Interviewer: What is the target?

Designer: It is a Streptobacillus protein containing a colicin D immunity protein domain, and our sequence may cover just one domain. The site is largely helical, mixing acidic side chains with aromatic and aliphatic ones.

Interviewer: The target sequence is: MELLKEMYENTYEYPKYCTDYVKRELIRLIEFFESGETRKSYIEEYIEEMIFELNDIQEIFWNGESDIDDFASKCIVNEITKIITKYRDDIDVDKVLINRKW

The starting nanobody, numbered sequentially rather than by an antibody scheme, is: QVQLVESGGGLVQAGGTLKLSCAASGSSFSKLVMAWYRQAPGKQRELVASISVGGRENYADSVKGRFTISKDNAENTLYLRMNSLKPEDTAVYYCKALLAVDEEIPKYWGQGTQVTVSS

This is the structural model for those sequences.
């Protein structure tokens, strides 16, 4: 799975190491789903905690003179949505992303 | 390892000013991405302000123009100057530091300092 292609193609706007932090969170989300957890509330809690981690990663983008701007935000939301919907059809993606600051 | 200790909180009347300090111990202070967060009773912890290694500042909309974040690398101290305080600023204020090394982002939190703004 090629994650965050559009951000990796734009290293001038998004330093590779910044995008790498986001990619690691997405890989961890995939690994979480593949670990076999089936309880909806546990899955939702994991995703909500990942969103707080991504809020911290935005601070790292700022430190790199970058940002999780509207374009990056759309890229990340698209990837999260594709991952969630691959494994579950009963998770409200907008609900679990409500605490994002990007 | 980094340890963070906040001070400077207290009770203040609306319209008043406070200056919070966060003393950092350990190595690498000048390489820390630092921030102030706050948590009011019954609410989620929220970002108030952050400052990058290079000094780039970011503020929550609710505090912009009233609060100023700064750091002093010589004293290993992060500051938050809070002007024009409102009752809705009442919260426990936390110092946070991120160290972006390699593949990890170690995070450090202080224990918090209470700010209470009376009307």
């Amino acid at each position: 799975m090629e994650l965050l292609k559009e951000m990796y193609e734009n290293t001038y706007e998004y330093p590779k190491y910044c995008t790498d932090y986001v990619k690691r969170e997405l890989i961890r989300l995939i690994e979480f789903f593949e670990s076999g957890e089936t309880r909806k509330s546990y899955i939702e809690e994991y995703i909500e905690e990942m969103i707080f981690e991504l809020n911290d990663i935005q601070e790292i983008f700022w430190n790199g003179e970058s940002d999780i701007d509207d374009f990056a935000s759309k890229c990340i939301v698209n990837e999260i949505t594709k991952i969630i919907t691959k494994y579950r059809d009963d998770i409200d993606v907008d609900k679990v992303l409500i605490n994002r600051k990007w | 390892q980094v340890q963070l200790v906040e001070s400077g909180g207290g009770l203040v009347q609306a319209g008043g000013t406070l200056k919070l300090s966060c003393a950092a111990s350990g190595s690498s202070f000048s390489k820390l991405v630092m921030a102030w967060y706050r948590q009011a009773p019954g609410k989620q912890r929220e970002l108030v302000a952050s400052i990058s290694v290079g000094g780039r500042e970011n503020y929550a909309d609710s505090v912009k123009g009233r609060f100023t974040i700064s750091k002093d690398n010589a004293e290993n101290t992060l500051y938050l100057r809070m002007n024009s305080l409102k009752p809705e600023d009442t919260a426990v204020y936390y110092c946070k530091a991120l160290l972006a090394v390699d593949e990890e982002i170690p995070k450090y939190w202080g224990q918090g300092t209470q700010v209470t703004v009376s009307s």

How do they meet?

Designer: Every structure and effect here is computed by modelling the complex and judging its interface; none is measured. The binder's CDR2 and nearby framework cover target W62 and N63. Its CDR3 lies over target Y21 and I60, with salt bridges to E53, D56 and E59. Each mutant edits the parent, the best binder so far.

Interviewer: What happens with A35I and S52N?

Designer: Predicted binding is much weaker. In the parent, A35 in CDR1 grazes target E59, and S52 in CDR2 rests against target N63. The mutant cannot be placed reliably. Both side chains grow, so crowding is plausible, but neither can be singled out.

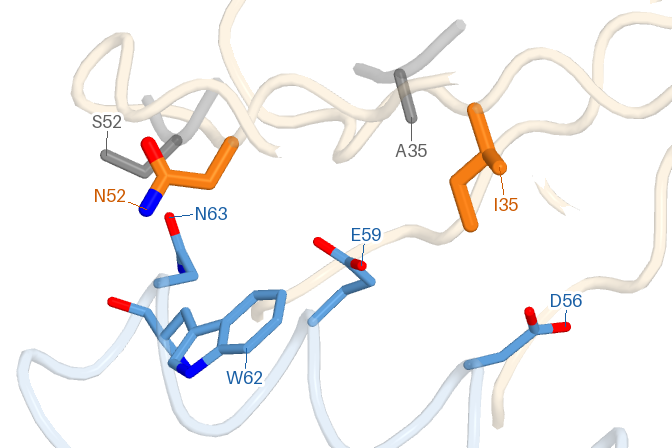
A35I and S52N near target D56, E59, W62 and N63, with old side chains gray, new ones orange and target residues blue. The close-ups each come from a single predicted structure, whose polar contacts are dashed; the text counts only contacts that most of the models share.

Interviewer: And L98R, in CDR3?

Designer: Predicted affinity falls sharply. The leucine lies against target D56, E59 and I60, while the arginine mutant has no dependable pose. Despite the nearby acids, this spot probably needs a nonpolar side chain.

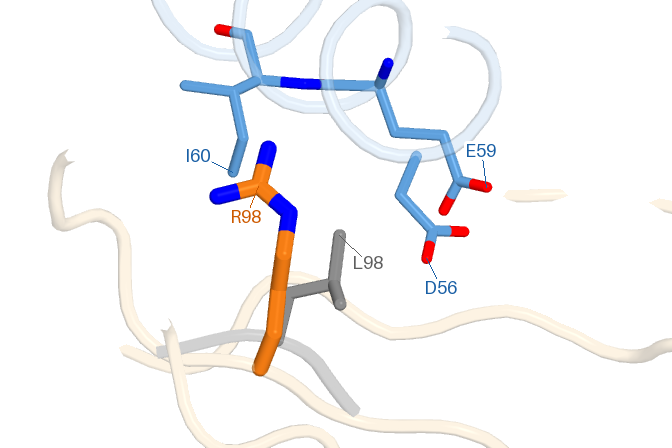
L98R overlaid on the parent's pose, beside target D56, E59 and I60.

Interviewer: What about V33Y, in CDR1?

Designer: It is strongly disfavored by the calculation. Valine touches target N63; tyrosine also reaches W62 and hydrogen-bonds to E59. But binder S50 and N58 lose target W62, and binder L98 loses target D56. The ring seems to gain contacts at its neighbors' expense.

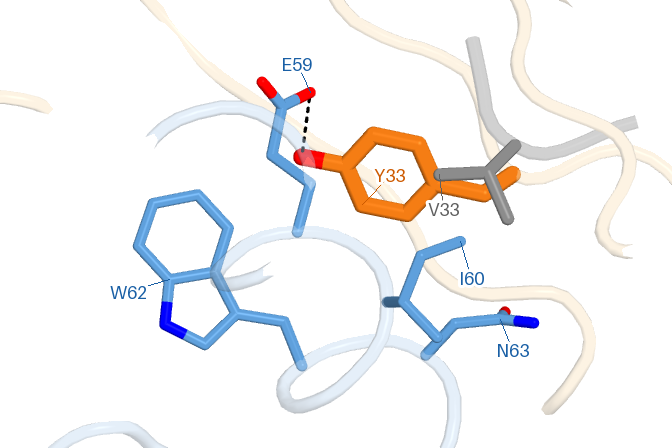
V33Y with target E59, I60, W62 and N63.

Interviewer: Take V33T with N58F.

Designer: That mutant badly underperforms in silico. Threonine only brushes target E59 and N63, loosening valine's contact with N63. In CDR2, phenylalanine meets target W62 as asparagine does. The loosening may matter, though the edits are not separated.

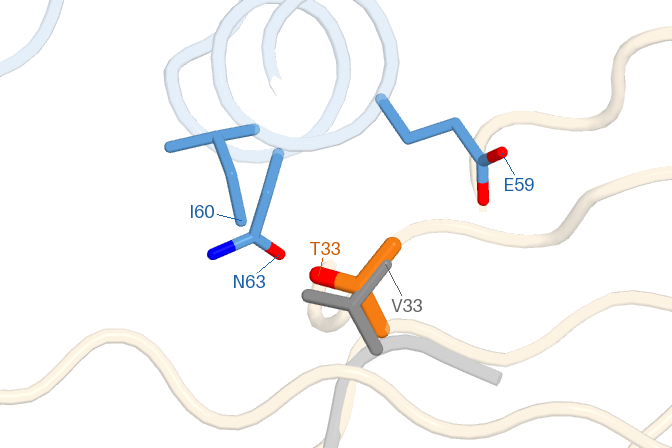
V33T with target E59, I60 and N63.

Interviewer: How about S50L, L98I and E104D?

Designer: Together they are predicted to impair binding. In CDR2, L50 adds target E59 to serine's contact with W62. I98 keeps target E59 and I60 but loses D56. In CDR3, D104 trades a glancing touch on target Y21 for a salt bridge to R28, and binder R56 gains one to target E65. The new charge pairs apparently cannot offset the other changes.

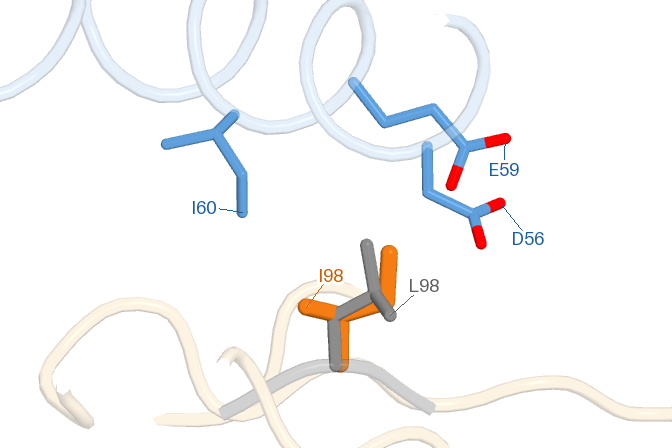
L98I with target D56, E59 and I60.

Interviewer: What do A35R and N58F do?

Designer: Predicted affinity drops steeply. The parent has A35 just reaching target E59 and N58 against W62, but the mutant's placement is uncertain. Arginine may be too large for alanine's space, although N58F could also contribute.

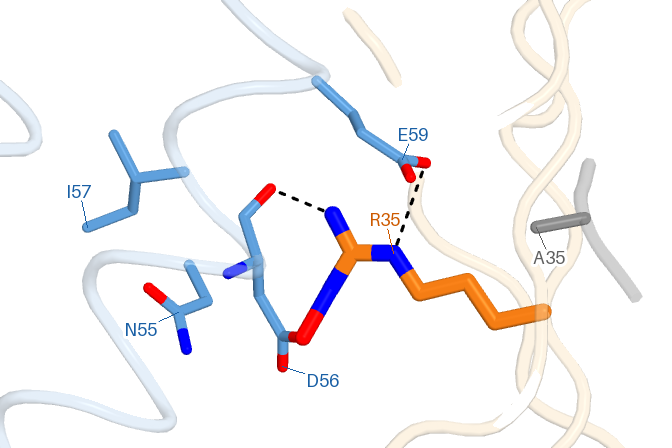
A35R with target N55, D56, I57 and E59.

Interviewer: And R56L, N58V and K96N?

Designer: The calculation heavily disfavors them, and no trustworthy pose emerges. In the parent's CDR2, R56 skims target W62, E65 and S66, and N58 contacts W62. In CDR3, K96 forms salt bridges to target D56 and E59. Removing that charge is a likely cost, but it is not tested alone.

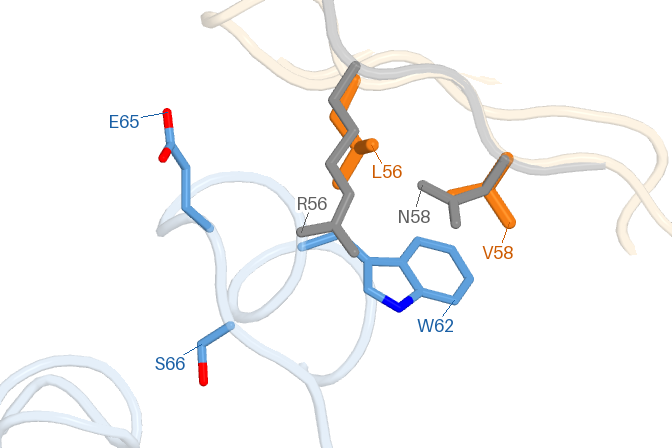
R56L and N58V overlaid on the parent's pose, beside target W62, E65 and S66.

Interviewer: What comes of S52T with L98M?

Designer: Predicted binding is stronger, and this becomes the parent. T52 keeps serine's contact with target N63 and adds W62. M98 retains leucine's contacts with target D56, E59 and I60. An extra methyl and a flexible nonpolar chain may fit more snugly, though the credit stays shared.

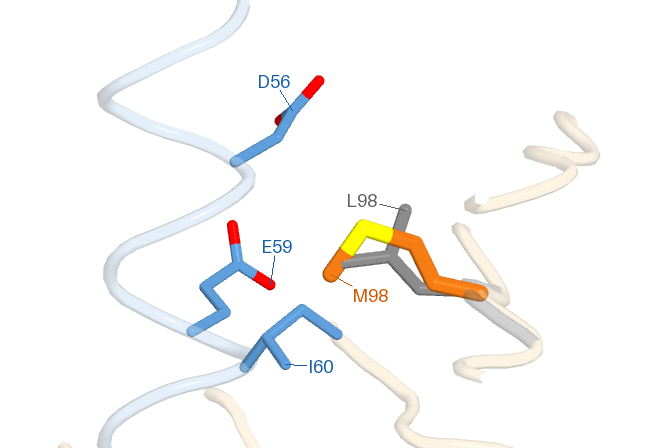
L98M with target D56, E59 and I60.

Interviewer: What about N58H?

Designer: It outperforms the parent in silico and is carried forward. Both side chains contact target W62, so the contacts alone don't explain the gain. Histidine's compact polar ring may sit better against the indole.

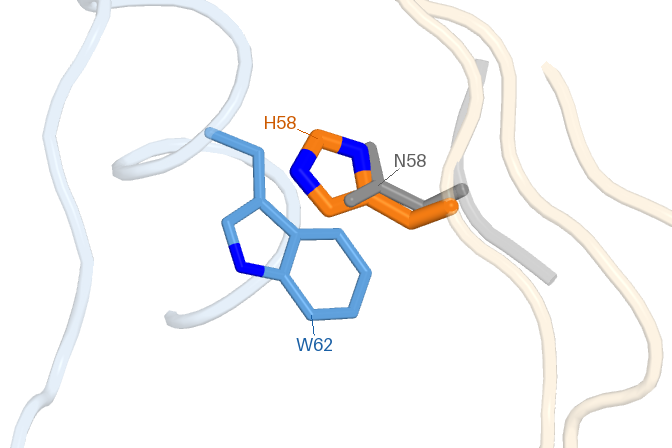
N58H with target W62.

Interviewer: Take V33I and A35H.

Designer: Predicted binding is far weaker. I33 adds target I60 to its N63 contact, and H35 turns alanine's faint touch on E59 into a hydrogen bond. Meanwhile binder S50 loses target W62, M98 loses I60, and K96 loses its salt bridge to E59. The added bulk seems to disrupt the existing fit.

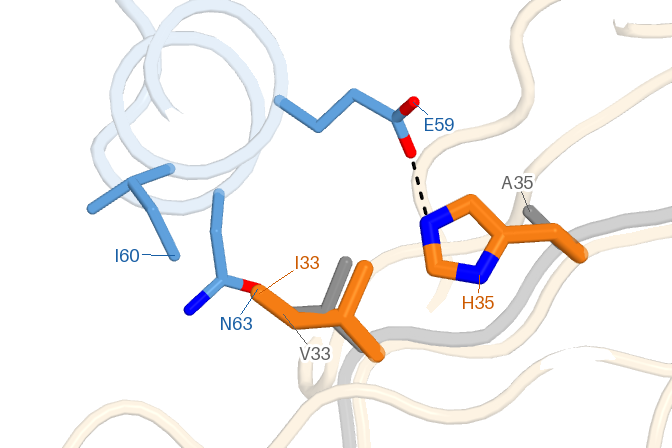
V33I and A35H with target E59, I60 and N63.

Interviewer: And A35R alone?

Designer: It is predicted to impair binding severely. Alanine's light contact with target E59 gives way to an unresolved pose. This edit suffices for a large loss, which suggests there is too little room for arginine, whatever its charge offers.

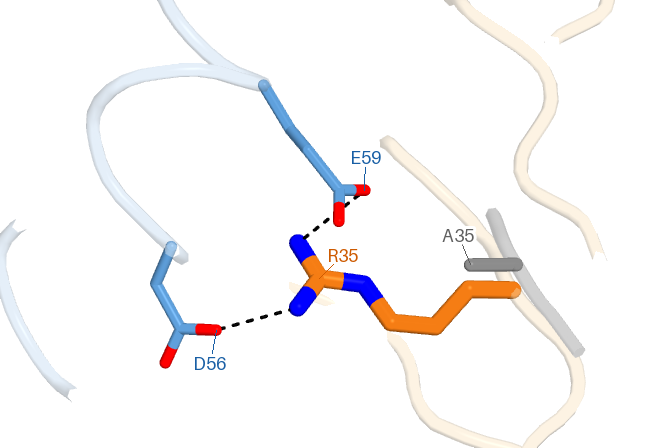
A35R with target D56 and E59.

Interviewer: What happens with E103P, E104L and P106L, in CDR3?

Designer: Predicted affinity rises, making this the new parent. P103 stays against target R24 but loses the glutamate's backbone hydrogen bond to it. Position 104 exchanges its salt bridge to target R28, present in the parent, for a backbone hydrogen bond to Y21. Neither residue at 106 makes steady contact. Binder D102 gains a salt bridge to target R24, so the loop may settle better as a whole.

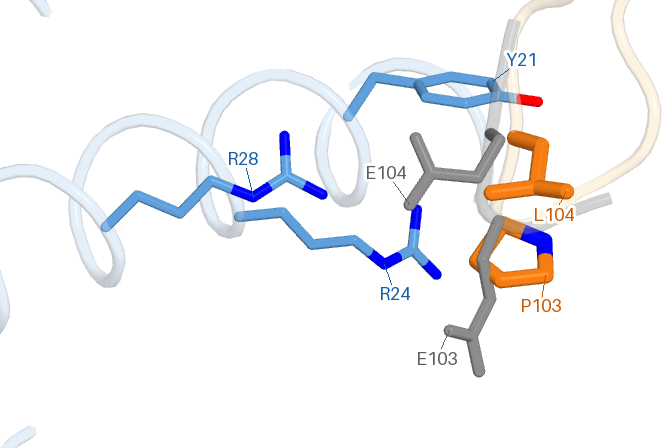
E103P and E104L with target Y21, R24 and R28.

Interviewer: How about H58Y with A100R?

Designer: This pair is strongly disfavored by the calculation. In the parent, H58 lies against target W62, and A100 in CDR3 grazes Y21 and I60. The mutant has no credible pose. Arginine may suit that nonpolar patch poorly, or tyrosine may be too large.

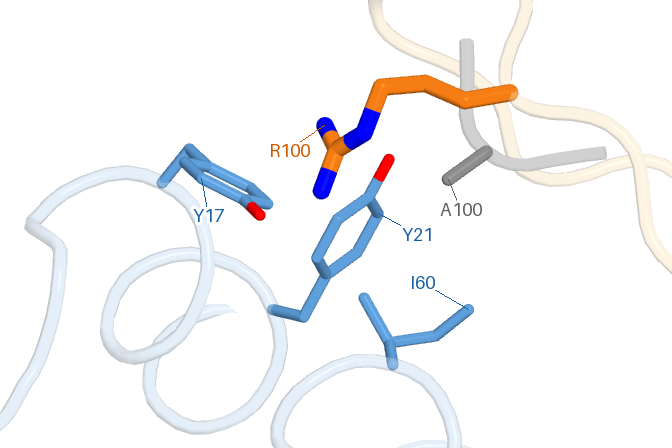
A100R overlaid on the parent's pose, beside target Y17, Y21 and I60.

Interviewer: And A35K?

Designer: Predicted affinity falls a long way. Where alanine hardly reaches target E59, lysine forms salt bridges to both D56 and E59. However, binder Y37 loses its hydrogen bond to E59, and binder L47 and S50 lose target W62. Making room for lysine seems to cost more than its charge earns.

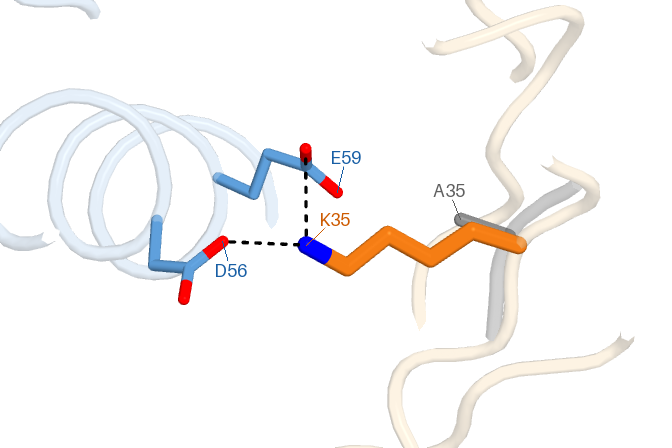
A35K with target D56 and E59.

Interviewer: What about A100I?

Designer: Predicted binding is essentially unchanged, so the parent stays. Isoleucine firms up alanine's marginal contacts with target Y21 and I60 and reaches N63. There appears to be room here, but filling it brings no clear benefit.

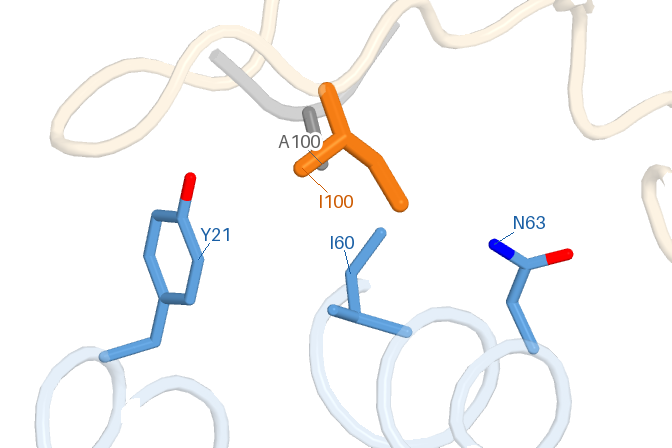
A100I with target Y21, I60 and N63.

Interviewer: Take S50R with A100L.

Designer: The mutant underperforms in silico by a wide margin. R50 still touches target W62 but lacks the hydrogen bond to E59 that serine makes in this parent. L100 contacts target I60 but not Y21. Binder T52 and H58 lose W62, and M98 loses I60. Since position 100 tolerates isoleucine, arginine is the likelier cause, though that is an inference.

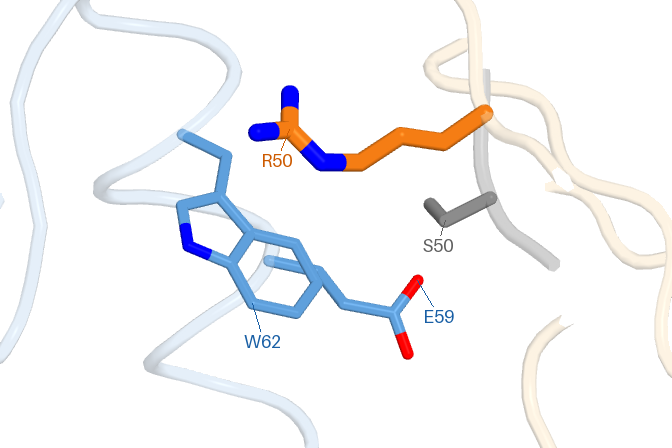
S50R with target E59 and W62.

Interviewer: What do D102E and I105T do?

Designer: They are predicted to impair binding greatly. E102 rests against target Y17 and Y21, giving up aspartate's backbone hydrogen bond to Y21 and salt bridge to R24. T105 still meets target Y21 and I60, with less nonpolar surface. Either change could be responsible. New hydrogen bonds, from binder R56 to target W62's backbone and from binder P103's backbone to target R24, don't compensate.

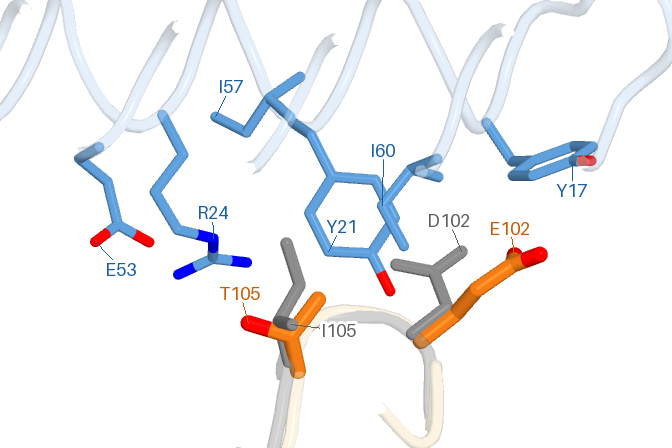
D102E and I105T with target Y17, Y21, R24, E53, I57 and I60.

Interviewer: And S50K?

Designer: Predicted binding is much weaker. Serine hydrogen-bonds to target E59 and touches W62, whereas the lysine mutant cannot be positioned with confidence. Every larger residue tried at 50 appears in a losing mutant, suggesting a tight space.

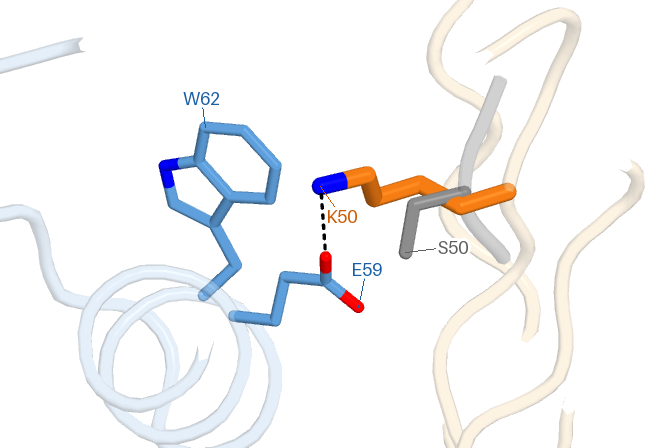
S50K with target E59 and W62.

Interviewer: How about H58I with L104V?

Designer: Predicted affinity holds about level, and the parent is kept. I58 maintains contact with target W62, and V104 keeps the backbone hydrogen bond to Y21. Binder Q44 gains a hydrogen bond to target N99, and binder R56 settles against W62 and bonds to its backbone, without net gain. A ring at 58 is apparently not essential.

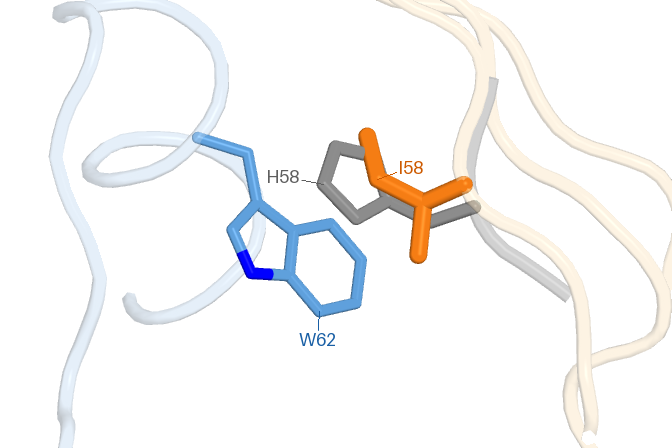
H58I with target W62.

Interviewer: Which design is best overall?

Designer: The one carrying S52T, N58H, L98M, E103P, E104L and P106L. Its predicted binding is far stronger than the start's, and its interface is modelled with confidence.

Its sequence is: QVQLVESGGGLVQAGGTLKLSCAASGSSFSKLVMAWYRQAPGKQRELVASITVGGREHYADSVKGRFTISKDNAENTLYLRMNSLKPEDTAVYYCKAMLAVDPLILKYWGQGTQVTVSS

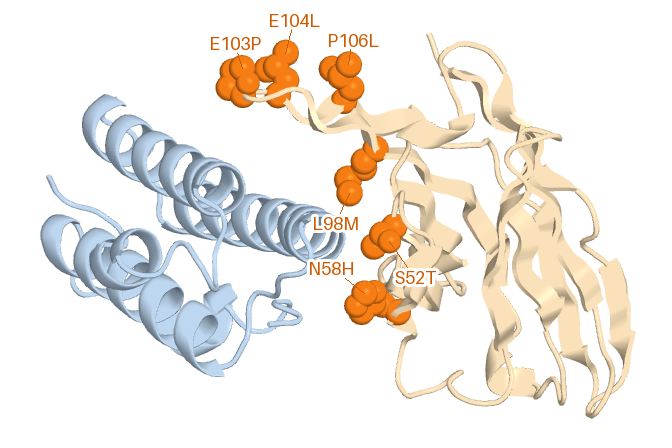
The final complex, with the target pale blue, the binder pale orange and side chains that differ from the start as orange spheres.

Interviewer: So what does this target want from a binder?

Designer: The predictions favor close cover of target W62 and N63 by modest side chains: binder V33, L47, S50, T52, V53 and H58. Against the target's acids, they favor keeping binder K96 paired with D56 and E59, K107 paired with E53 and D56, and the hydrogen bonds from Y37 and S50.

Target I60 and Y21 appear to suit nonpolar partners, with binder M98 on I60 and I105 on both. The favored CDR3 also hydrogen-bonds to Y21 through its backbone at 102 and 104, and sets D102 and P103 against target R24. Binder positions 100 and 104 seem to allow some aliphatic variation.

The predictions argue against enlarging binder A35 or S50, putting tyrosine at 33, or adding positive charge at 35, 50 or 98 just because acids are near. A new hydrogen bond or salt bridge tends not to pay when the existing contacts with target W62 and I60 are lost.